Design review of a nanobody against a ClpX-type ZB domain-containing protein

The target is a ClpX-type ZB domain-containing protein from Pseudomonadota.

Target sequence: MSDEMKYVECCSHGKQQATFVCQHIIQTLRDGQPRGFWSAEPEPGDTRPDSWCSECEDKVTSTGGEWNDESEAFAGVTLLCGACYDRAKEINGLT

Starting nanobody, numbered sequentially and not by an antibody scheme: QVQLVETGGGLVQPGGSLRLSCTASGFTSRPYDDNWVRQAPGKGLEWLSRINYLGKEIKYADSVKGRFTISRDNAKNTLYLQMNSLQPDDTAVYFCARERRTFTGHPGEYSSWGQGTQVTVSS

Every structure and binding effect described here is a computational prediction, not a measurement.

The first design makes the swaps R30Q in CDR1, R50K in CDR2 and F103L in CDR3, after which the binder is predicted to bind more loosely. In the starting binder, R30 rests on target W38, R50 forms a salt bridge with target E66, and F103 nestles among target F20, V21, W52, W67 and V77. The variant cannot be placed reliably. Leucine may fill that hydrophobic site less well than phenylalanine, but the swaps cannot be judged separately. The start remains the running best.

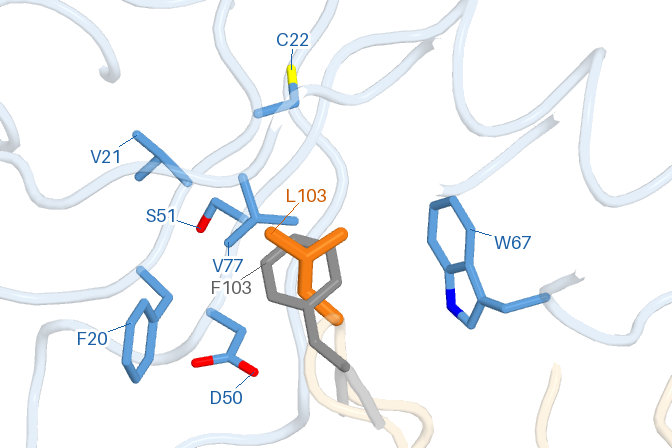
F103L among target F20, V21, W67 and V77, with the old side chain in gray, the new one in orange and target residues in blue. Only one of the repeated predictions is pictured each time, with dashes for its possible hydrogen bonds; the text goes by what most predictions agree on, which may be fewer bonds.

Per the model, binding moves upward after T104R in CDR3. The threonine hydrogen bonds to target E72 and the backbone of target W67. The arginine lies along target W67, N68 and E72 and forms salt bridges with target D69 and E72. A long, positive side chain appears to suit this acidic helix better than a short, neutral one. T104R is carried forward.

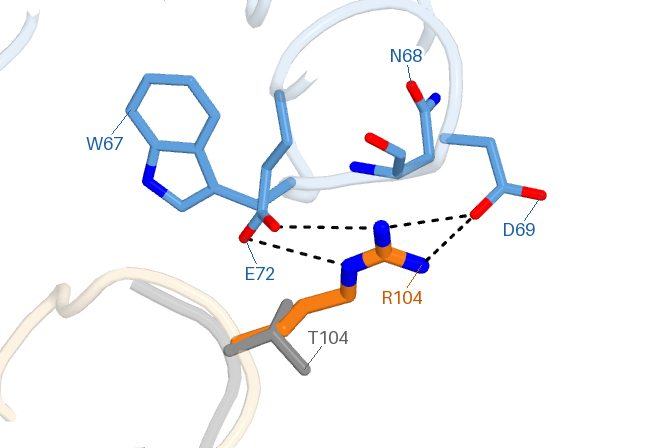
T104R beside target W67, N68, D69 and E72.

R101P, also in CDR3, is predicted to harm binding. The arginine packs against target W52 and pairs with target E57, while proline keeps the W52 contact and adds target A40 but has no charge. Binder R30 takes up a salt bridge to target E57, apparently without making up the loss. Binder R104 also loses its backbone hydrogen bond to target E72, which suggests that proline disturbs the loop. The swap is dropped.

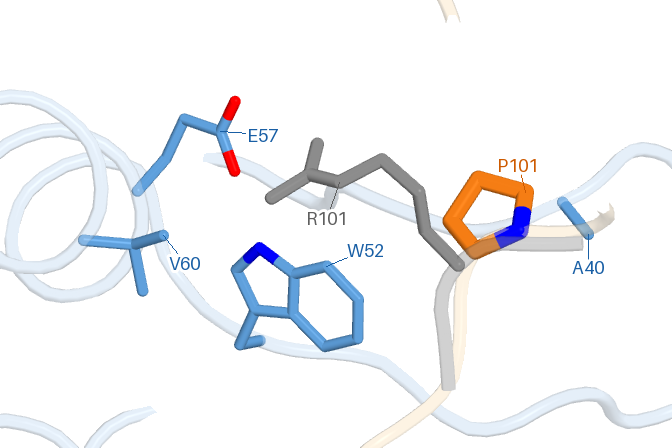
R101P near target A40, W52, E57 and V60.

After R50H, R101M and F103W together, the binder is expected to bind much more loosely than the running best. No dependable pose emerges. The swaps remove the arginines that pair with target E66 and E57 and put a larger ring where the binder meets target F20 and W67. Lost charge, crowding or both could be responsible, and none of the swaps is kept.

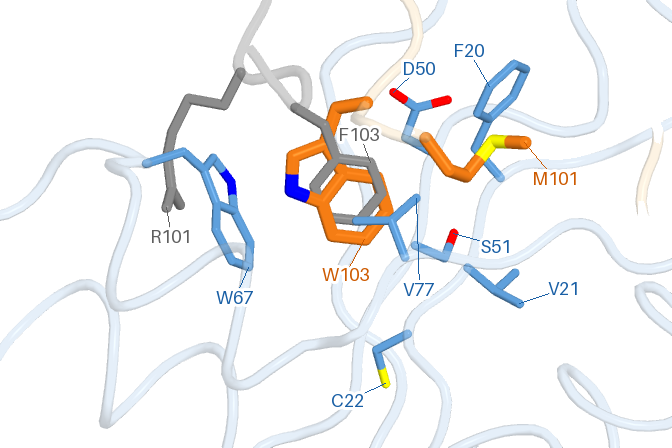
F103W and R101M, shown with target F20, V21, D50, W67 and V77.

Modelled binding moves downward with H106D in CDR3. The histidine sits against target F20 and hydrogen bonds to target D50, whereas the aspartate makes no lasting contact. It lacks the ring and is probably repelled by the target's own aspartate. The binder keeps H106.

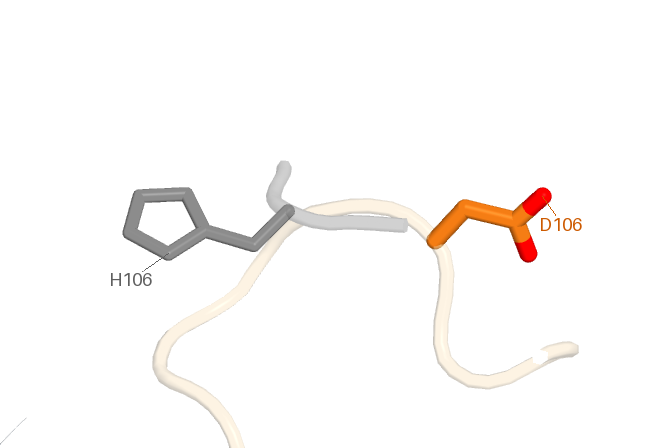
H106D, with the previous binder laid onto the new pose.

Combining K56F in CDR2 with T102S and H106N in CDR3 is very harmful to predicted binding. Binder K56 only grazes target G64, and binder T102 only brushes target A40, D50 and W67. That makes the loss of the well-engaged H106 a natural suspect, but with grouped swaps and an uncertain pose, the cause stays open. The running best is unchanged.

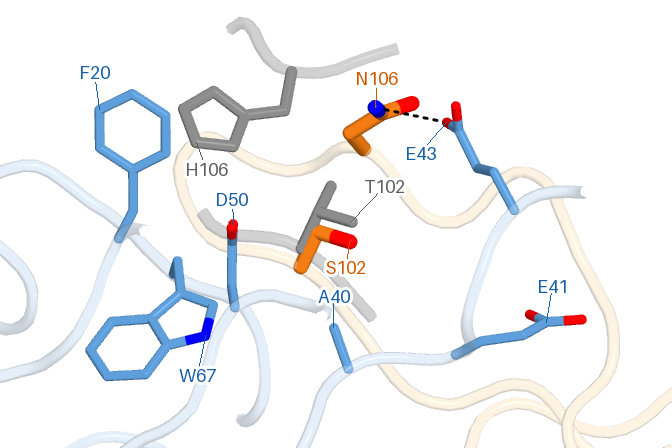
T102S and H106N, shown with target F20, A40, D50 and W67.

With N52H alone, in CDR2, the binder is predicted to bind far more loosely. The asparagine hydrogen bonds to the backbone of target G64 and to target E66. The model cannot settle the variant on the target, so it is only an inference that a histidine ring is too bulky this close to the target backbone. N52 stays.

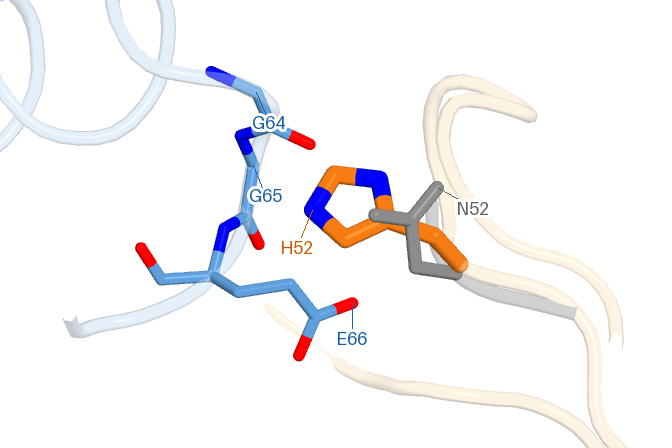
N52H laid onto the earlier pose, beside target G64, G65 and E66.

Per the model, binding moves sharply downward after L54N in CDR2. The leucine covers target T61, G64 and G65, and the variant has no trustworthy pose to compare. Glycines leave a fairly flat backbone surface, which a nonpolar side chain may cover better than an amide that must shed water to do so. L54 stays.

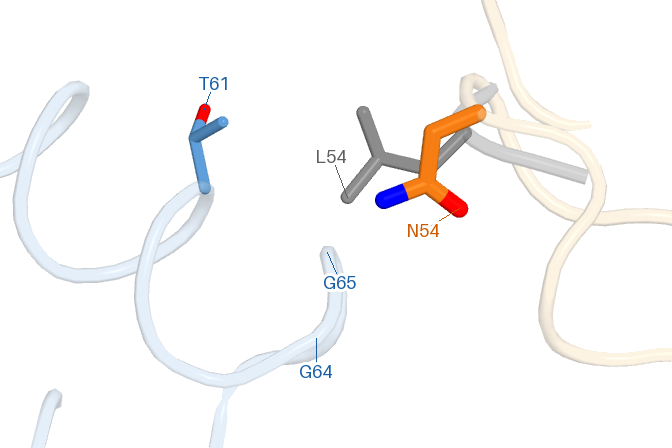
L54N laid onto the earlier pose, beside target T61, G64 and G65.

N52Q is predicted to be very harmful to binding. Glutamine retains the amide that binder N52 offers to target G64 and E66 but carries it one carbon farther out, and the complex is no longer placed with confidence. Taken with N52H, this suggests that the position has little room for a larger side chain, even one of the same chemistry. The swap is discarded.

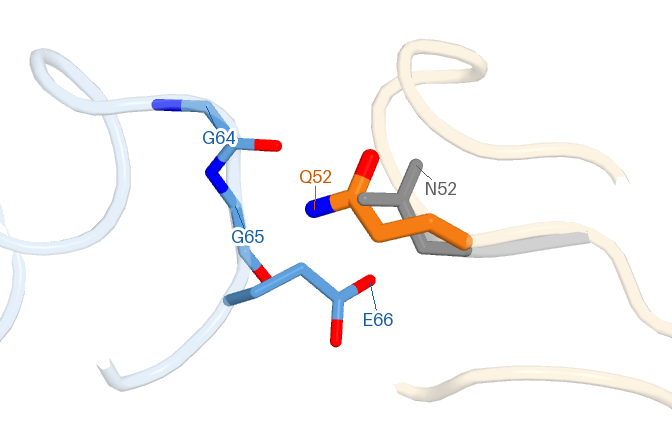
N52Q laid onto the earlier pose, beside target G64, G65 and E66.

After N52S, L54D and R101Y, the binder is expected to bind much more loosely. Its pose is unresolved, but each swap alters a working contact. Serine shortens the reach toward target G64 and E66, aspartate puts a charge where leucine covers target T61, and tyrosine cannot form the salt bridge to target E57. Any of these could contribute, and all are dropped.

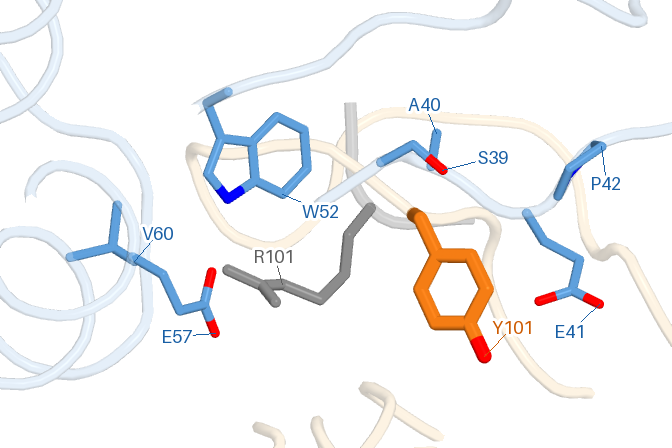
R101Y laid onto the earlier pose, near target A40, W52, E57 and V60.

Computed binding moves far downward with R101L alone. Leucine could in principle pack against target W52, but it offers nothing to the charge of target E57, and the model finds no convincing placement. Hydrophobic bulk seems a poor substitute for arginine here. The running best still carries only T104R.

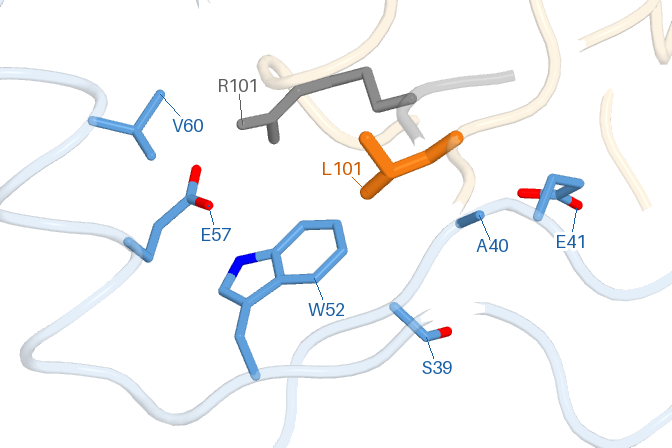
R101L laid onto the earlier pose, near target A40, W52, E57 and V60.

A design with D33Y in CDR1, E57S in CDR2 and P107D in CDR3 benefits predicted binding. Beforehand, binder D33 and binder E57 both hold negative charge near target E66. Now the binder's Y33 packs against that glutamate, its S57 rests on target G65, and its D107 just grazes target E43. Relief of charge repulsion is a plausible reason, though no swap is isolated. Elsewhere, binder R30 gains contacts with target A40 and E41, and binder P31 with target W52, while binder N52 loses its hydrogen bonds to target G64 and E66. All three swaps are carried forward.

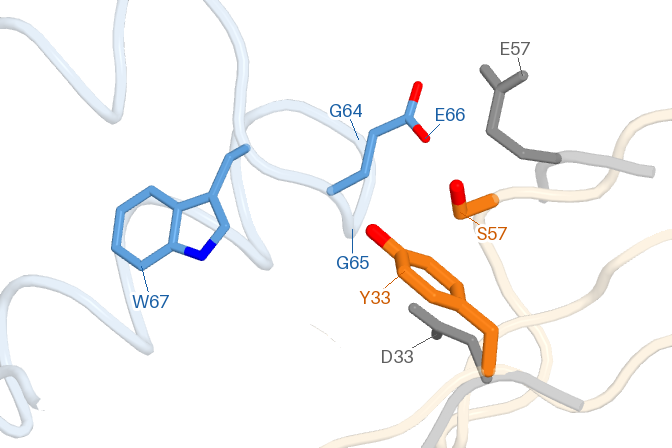
E57S and D33Y beside target G64, G65, E66 and W67.

After S29G in CDR1, together with L54N and H106D, the binder is predicted to bind far more loosely than the new running best. G29 gives up a faint touch on target W38, and D106 again loses the contacts with target F20 and D50. Binder N54 gains a hydrogen bond to target T61, which the leucine only skims in this running best, but that does not rescue the design. The result agrees with the separate losses from L54N and H106D, and nothing is kept.

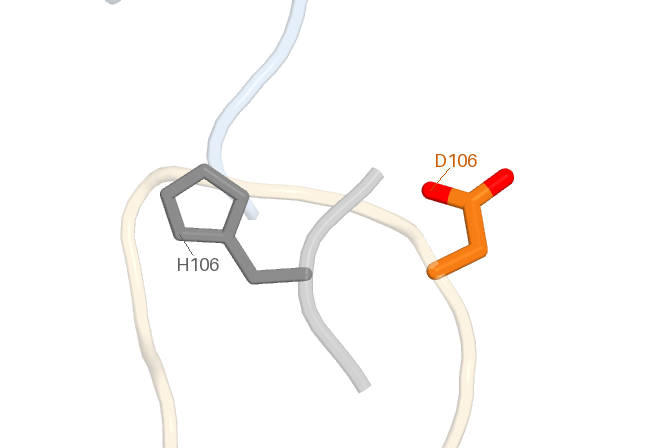
H106D in this design, with the previous binder laid onto the new pose.

After P31G in CDR1, L54D and R101K, modelled binding moves steeply downward. G31 trades proline's packing on target W38 and W52 for a backbone hydrogen bond to target E41, and D54 holds no stable contact. K101 preserves the salt bridge to target E57 while shifting from target W67 to W52. Binder R30 also loses its hold on target A40, E41 and P42. A more flexible CDR1 or the acid at position 54 could explain the drop, so lysine cannot be judged on its own. The running best stands.

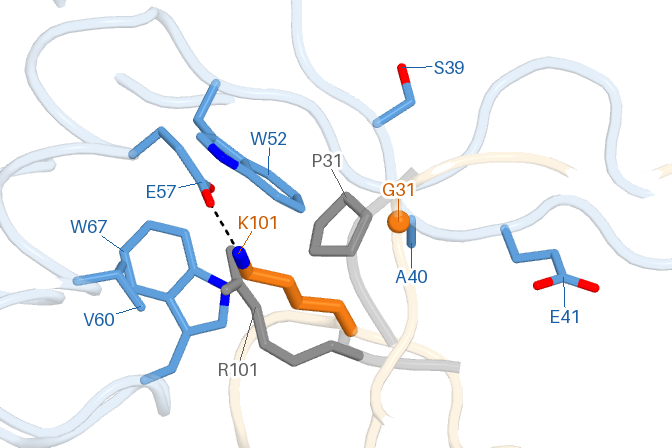
R101K and P31G, shown with target E41, W52, E57 and W67.

R50K and Y53F in CDR2, combined with F103R, are predicted to do great harm to binding. In the running best, binder R50 pairs with target E66, and binder Y53 hydrogen bonds to target E57. The variant yields no reliable complex. Forcing a charge into the hydrophobic site occupied by binder F103 seems the likeliest cause, although the other swaps may share the blame. All are set aside.

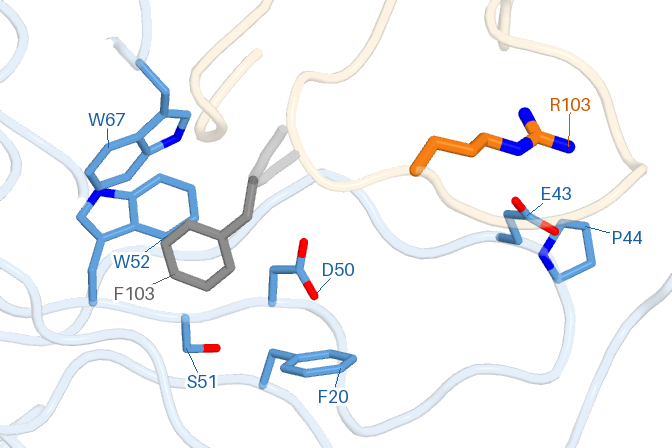
F103R laid onto the earlier pose, near target F20, D50, W52 and W67.

After Y53T, S57G and D107N, the binder is predicted to bind more tightly. T53 gives up the hydrogen bond to target E57, G57 trades packing on target G65 for a light touch on target E66, and N107 grazes target E43 as the aspartate does. Binder N52 regains its hydrogen bond to the backbone of target G64 and packs against target G65, while binder K59 loses a salt bridge to target E66. The contacts do not clearly explain the gain. Smaller side chains may let CDR2 settle, and removing an acid near target E43 may help. The swaps are kept.

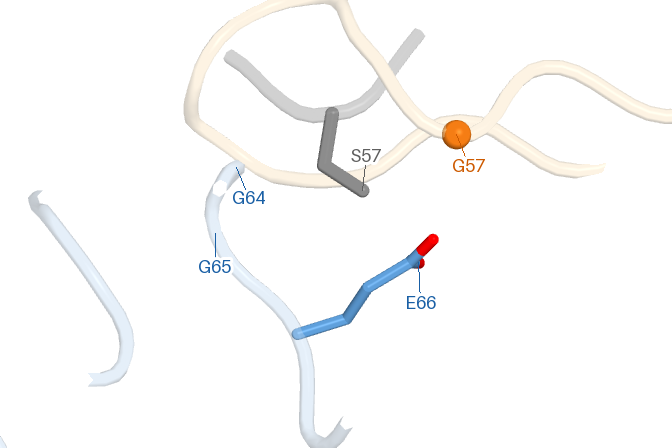
S57G beside target G64, G65 and E66.

This design is the best overall. It differs from the start by D33Y, Y53T, E57G, T104R and P107N, has a confidently modelled interface, and is predicted to bind far better.

Final sequence: QVQLVETGGGLVQPGGSLRLSCTASGFTSRPYYDNWVRQAPGKGLEWLSRINTLGKGIKYADSVKGRFTISRDNAKNTLYLQMNSLQPDDTAVYFCARERRTFRGHNGEYSSWGQGTQVTVSS

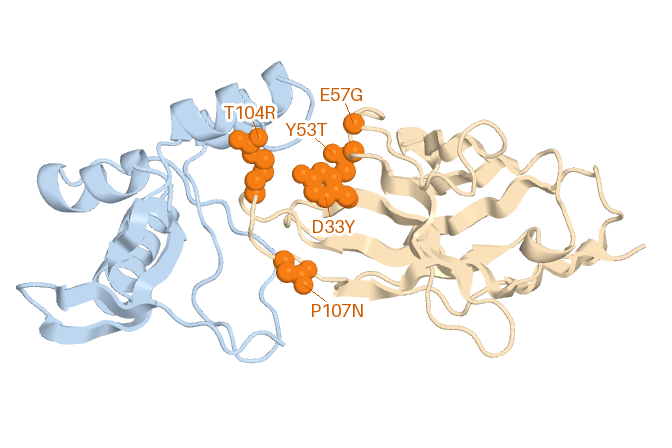
The whole final complex, with the target in pale blue, the binder in pale orange and the side chains that differ from the start as orange spheres.

Against this target, the predictions favor a CDR3 with an aromatic anchor flanked by positive charge. Binder F103 fills the site formed by target F20, V21, W52, W67 and V77, and every design replacing it fares worse, though always alongside other swaps. Single swaps support arginine at binder position 101 for target E57, arginine at 104 for target D69 and E72, and histidine at 106 for target F20 and D50. Binder R30 and R100 hold the stretch around target E41, although neither is tested alone.

Along target T61 to E66, the predictions favor a compact asparagine at binder position 52 and a nonpolar leucine at 54. Tyrosine at 33 and small, neutral residues at 53 and 57 have support only from grouped swaps. The predictions argue against enlarging binder position 52, making 54 polar, removing the charge at 101, or placing acidic side chains against target D50 and, less certainly, target E66.